The target was a BLUF protein (sensor of blue light using FAD). Its binding site ran along a helix near the C-terminus and onto the neighbouring strands and loops, mixing hydrophobic side chains with polar and charged ones.

Target sequence: MIQLVYASRPLGFDAAILSCILVQARAFNAKHDLTGALICRNDLYLQLIEGPQDTVTSLYERIKQDDRHANIIELVRRPVQFRLFPAWAMRDDPVQSWMWSREDVAAGRVENAGVDEVLAVFVRLANKKPTVVTQTVPE

Starting design, a helical minibinder of 91 residues: SGIKELDRLENRFLLIIYLFFIDQGDAELGFKYLQKAMEKLEKLYEEAKEKIEKTDDPEEIKKILKKFVKEFKKMFKEIKKEFFKAKRKRQ

All structures and binding changes described here were computed, not measured.

At the start, the binder's first helix met target R124 through D7, E10, N11 and L14, and target D116 and L119 through L15. Further along, binder Y18 and I22 reached the target's strands and the loop around its F82. The second helix set F31 and L34 against target F82, and M38 against target N127. Each new design made one replacement in the working design, the best found up to that point.

Y18M, in the first helix, probably left the binder holding the target far less tightly, according to the prediction. The tyrosine had hydrogen-bonded to target Q3 and R78 while resting against R78, L84 and V123. Methionine has neither the ring nor the hydroxyl, a plausible cause, but the variant could not be placed reliably enough to read its contacts. Y18 stayed.

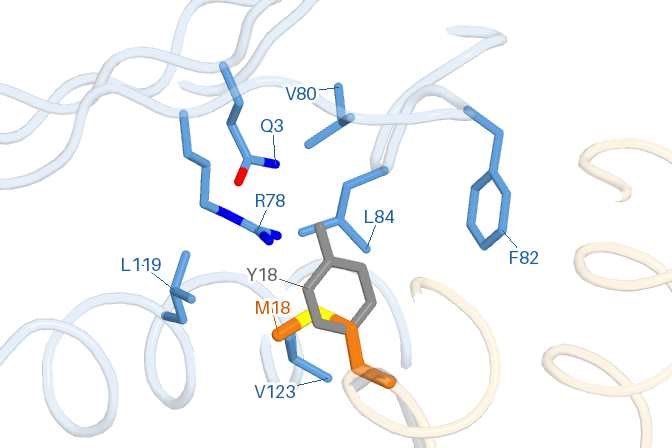
Y18M laid onto the earlier pose, with the old side chain gray, the new one orange, and target Q3, R78, F82, L84, V123 and neighbours blue. In every panel, a dashed line is a polar contact in that particular model; the description keeps to bonds found in a majority of the models.

Following F31Y, in the second helix, the binder was predicted to bind more strongly. Both rings lay against target F82 and P86, and the added hydroxyl formed no evident hydrogen bond, so the contacts did not explain the gain. This became the working design.

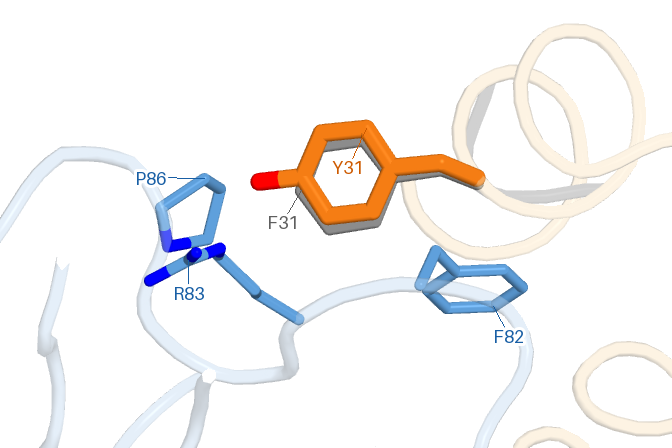
F31Y beside target F82, R83 and P86.

With L19E, the modelled complex seemed more loosely bound. The first-helix leucine had only grazed target R78, D116 and L119. Glutamate formed a salt bridge with R78, but binder Y18 lost its packing against that arginine. The new charge pair may not have repaid that disturbance and the cost of stripping water from a carboxylate. The replacement was dropped.

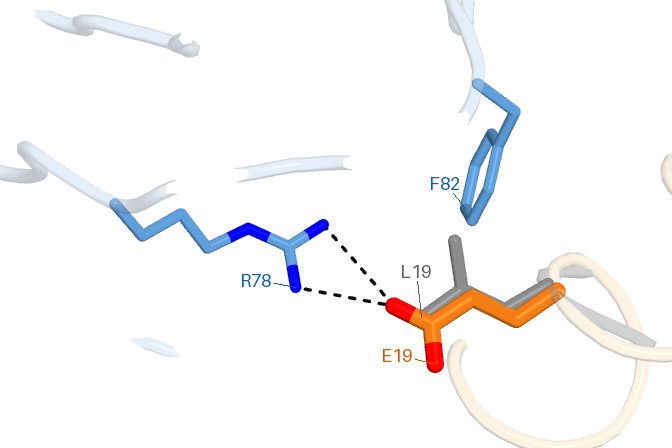
L19E with target R78 and F82, the old binder laid onto the new pose.

Once the binder acquired F21L, the complex was expected to be far less stable. This first-helix phenylalanine had made only glancing contact with target F82, yet the leucine variant had no dependable placement on the target. The ring may have supported the local structure in a way its sparse contacts did not reveal, and it was retained.

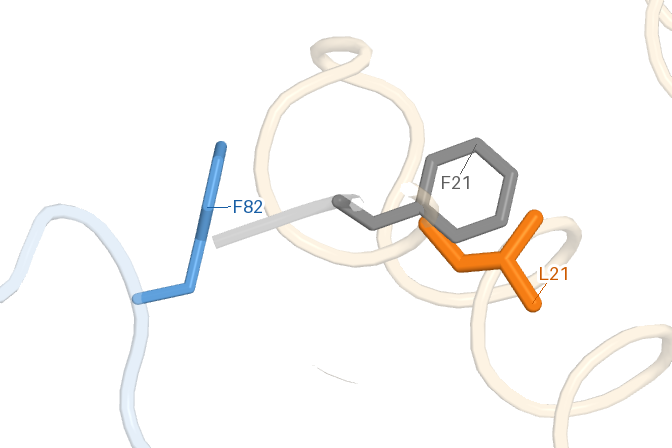
F21L next to target F82.

L14V probably loosened the binder's predicted grip. Leucine had reached from the first helix to target R124 and N127, whereas valine touched V123 and R124. Binder E10 exchanged its salt bridge to target R124 for simple packing, and binder L15 and I22 lost touch with target L119 and V80, respectively. The shorter, beta-branched valine, less suited to a helix, may have shifted how the whole helix sat. L14 was kept.

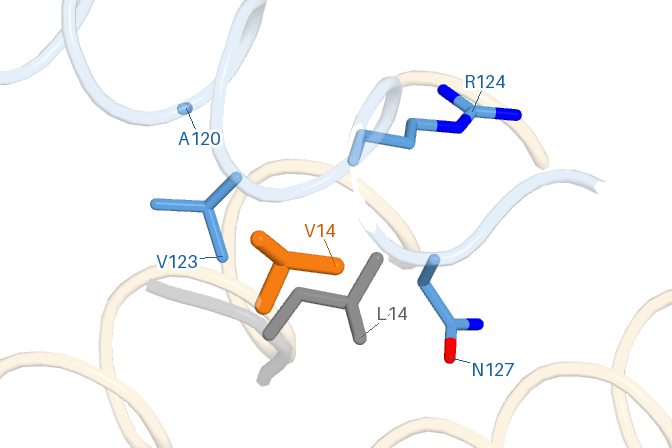
L14V among target A120, V123, R124 and N127.

Following I22Q, near the end of the first helix, computed binding was far stronger. Glutamine preserved isoleucine's contacts with target V80 and F82 and added hydrogen bonds to the backbone of target Q81 and F82. A loop can leave backbone groups unpaired, and satisfying them with an amide likely drove the gain.

The surrounding contacts also adjusted. Binder F21 settled against target F82, and binder L14 moved from target N127 to V123. Binder Y18 stopped packing against target R78, and binder E10 traded its salt bridge with target R124 for packing. I22Q joined F31Y in the working design.

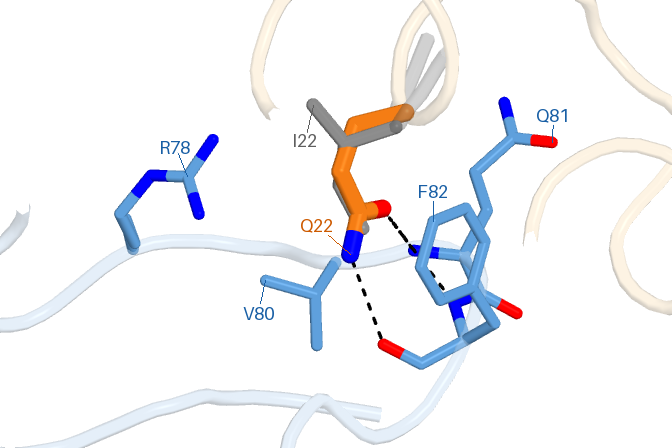
I22Q with target R78, V80, Q81 and F82.

With D26E, in the loop between the binder's first two helices, the predicted complex seemed more loosely bound. Aspartate had brushed target Q81, while glutamate found no lasting partner, although binder L14 regained target N127. These contacts explained little; the shorter aspartate may simply have suited the turn better. D26 remained.

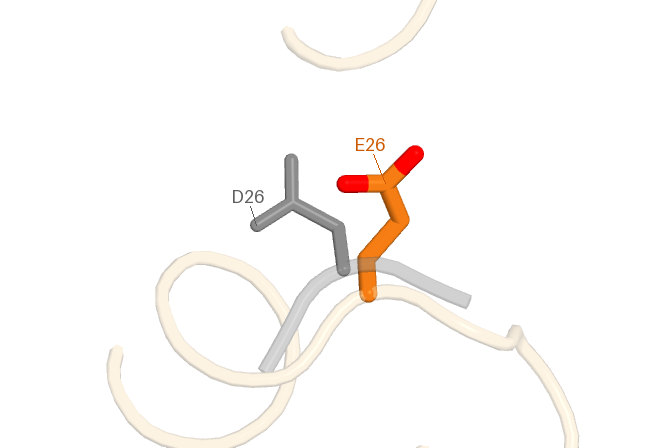
D26E, with no target residue near enough to be drawn.

When the binder took on F21N, the complex was computed to be far less stable. Asparagine still touched target F82, as the phenylalanine now did. At target R124, the hydrogen bond from binder Y45 disappeared and the salt bridge from binder E10 returned. Since both a hydrophobic and a polar substitute had fared badly, the position seemed to need the size or flat shape of the ring. F21 was again retained.

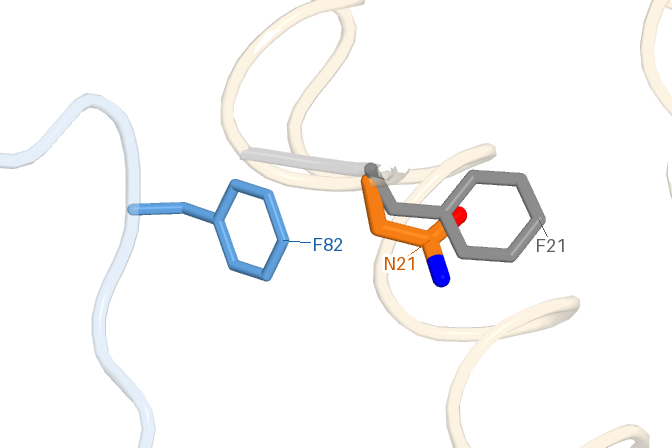
F21N next to target F82.

I3Q probably left the binder holding on about as tightly, by the prediction. Neither side chain made a persistent target contact from the beginning of the first helix, which fitted the lack of effect. The working design did not change.

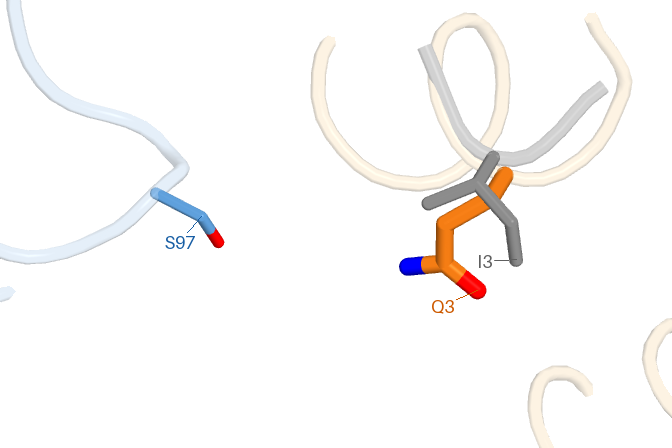
I3Q with target S97.

Following E10M, the binder was predicted to bind more strongly. In the working design, this first-helix glutamate lay against target R124 without a salt bridge. Methionine kept that contact, and binder L14 regained target N127. A flexible, uncharged side chain may have been a better match for the hydrocarbon part of the arginine. E10M was carried forward with F31Y and I22Q.

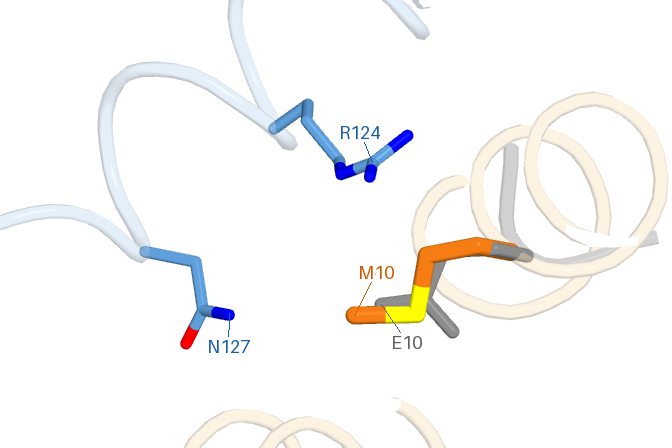
E10M beside target R124 and N127.

With Q22I, which restored the original residue, the modelled complex seemed more loosely bound. Isoleucine still met target V80 and F82 but could not hydrogen-bond to the loop backbone. Binder F21 also lost its contact with target F82, while binder M38 gained one with target A126. The reversal supported the inferred value of the amide, and Q22 stayed.

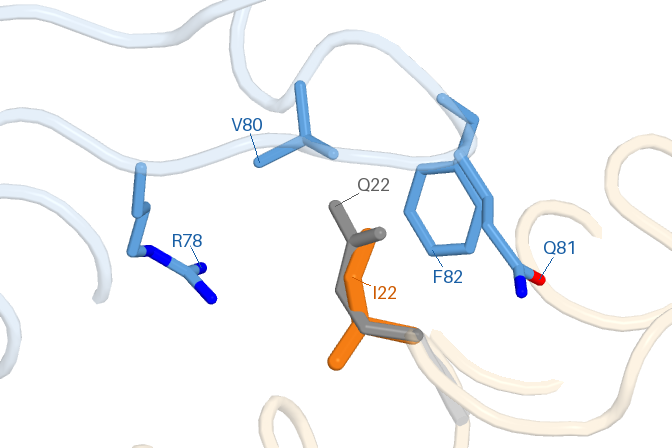
Q22I with target R78, V80, Q81 and F82.

Once the binder acquired N11Q, the complex was expected to be about as stable as before. The first-helix asparagine had hydrogen-bonded to target R124. The longer glutamine bonded instead to the backbone of target W98 and lay against W98, A120 and R124. The broader contact apparently amounted to an even trade, and it was not adopted.

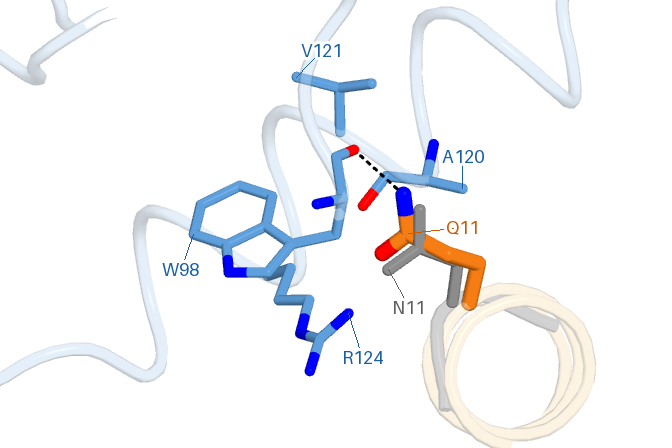
N11Q among target W98, A120, V121 and R124.

E42Q, in the second helix, probably left predicted binding about as tight. Both side chains hydrogen-bonded to target N127, suggesting that this contact did not depend on a charge. The working design kept E42.

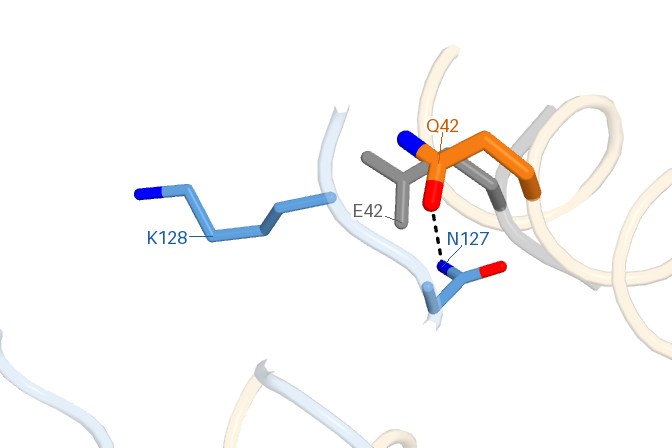
E42Q beside target N127 and K128.

Following E39I, also in the second helix, the binder was computed to bind about as strongly as before. Glutamate had only skimmed target N127, and isoleucine had no consistent partner, so there seemed little to gain or lose at this edge. The replacement was not kept.

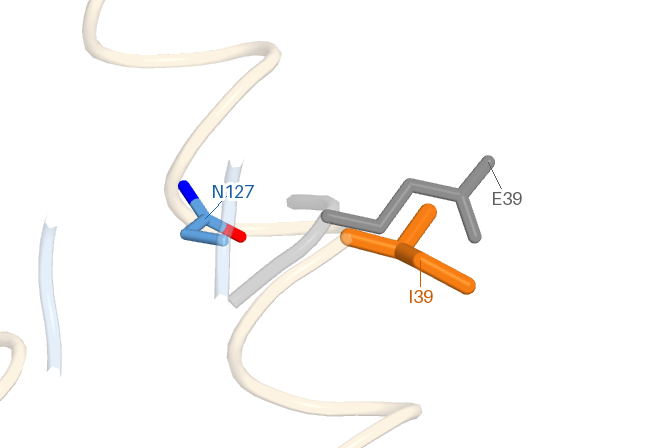
E39I near target N127.

With L34F, the modelled complex seemed about as tightly bound. Leucine had touched target F82 from the second helix, and the larger ring also reached target L84 and V123. Binder L14 meanwhile lost target N127, so the extra bulk may have redistributed the packing without improving it. L34 remained.

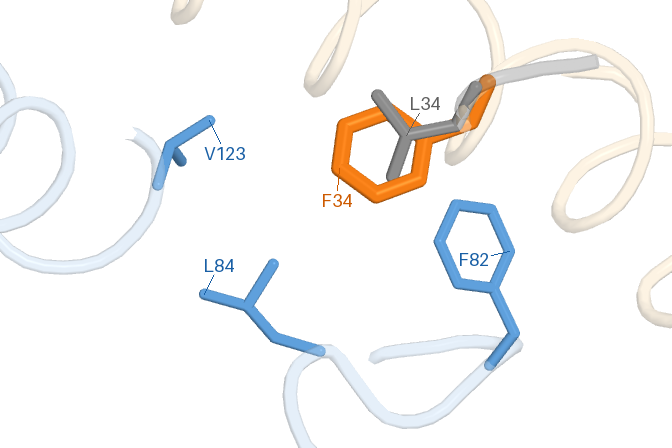
L34F against target F82, L84 and V123.

When the binder took on Y18A, the complex was predicted to be far less stable. Alanine touched only target V123, giving up the hydrogen bonds to Q3 and R78 and the ring's contacts with F82 and L84. Binder L14 also lost target N127. Together with Y18M, this suggested that tyrosine served by covering a hydrophobic patch while reaching polar partners, though neither design separated the two roles. Y18 was retained.

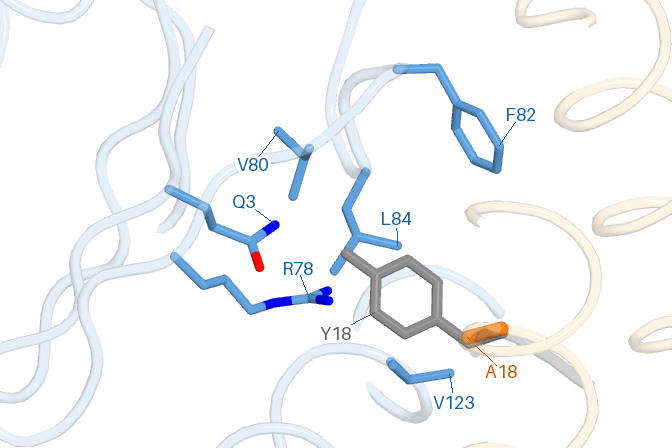
Y18A among target Q3, R78, V80, F82, L84 and V123.

M38N, in the second helix, probably weakened the binder's predicted hold. Asparagine touched target N127 as methionine had, but binder L14 lost its contact with target V123. The longer, nonpolar methionine may have supported the packing between the binder's helices and the target's. M38 stayed.

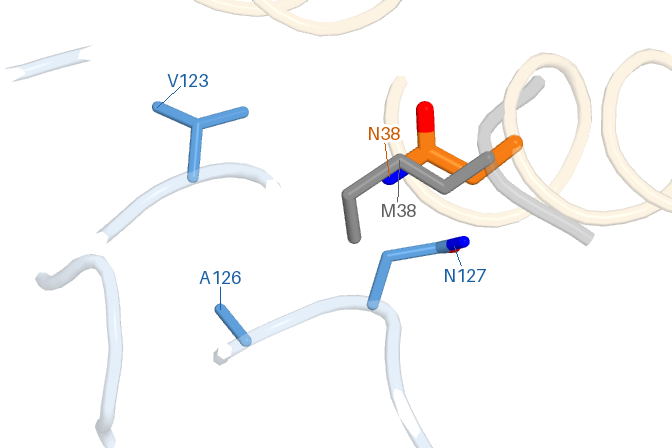
M38N beside target V123, A126 and N127.

The best design overall carried E10M, I22Q and F31Y. Its interface was modelled with confidence, and it was predicted to bind far better than the starting design.

Final sequence: SGIKELDRLMNRFLLIIYLFFQDQGDAELGYKYLQKAMEKLEKLYEEAKEKIEKTDDPEEIKKILKKFVKEFKKMFKEIKKEFFKAKRKRQ

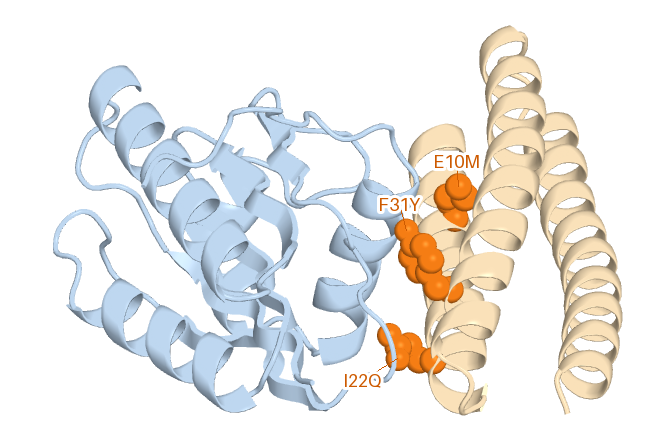
The final complex, with the target pale blue, the binder pale orange, and the E10M, I22Q and F31Y side chains as orange spheres.

The predictions favored a binder anchored around the target's F82 loop and the adjoining strands. That meant tyrosine at binder position 18, bonding to target Q3 and R78 while covering F82, L84 and V123; phenylalanine at 21, against target F82; and glutamine at 22, pairing with the backbone of target Q81 and F82. Tyrosine was preferred to phenylalanine at binder position 31, while leucine and phenylalanine served about equally at 34.

Along the target's helix, the predictions favored long nonpolar side chains even opposite polar residues: binder M10, L14 and M38, across target V123, R124 and N127. Binder D7, N11, E42 and Y45 supplied the polar contacts around them, with glutamine tolerated at 11 and 42. The single replacements at peripheral positions 3 and 39 made little difference.

The predictions argued against removing the binder's rings at 18 and 21, shortening its side chains at 14 and 38, losing the amide at 22, or placing glutamate at 19 or 26. An added salt bridge or a wider set of contacts was not, by itself, a sign of better predicted binding.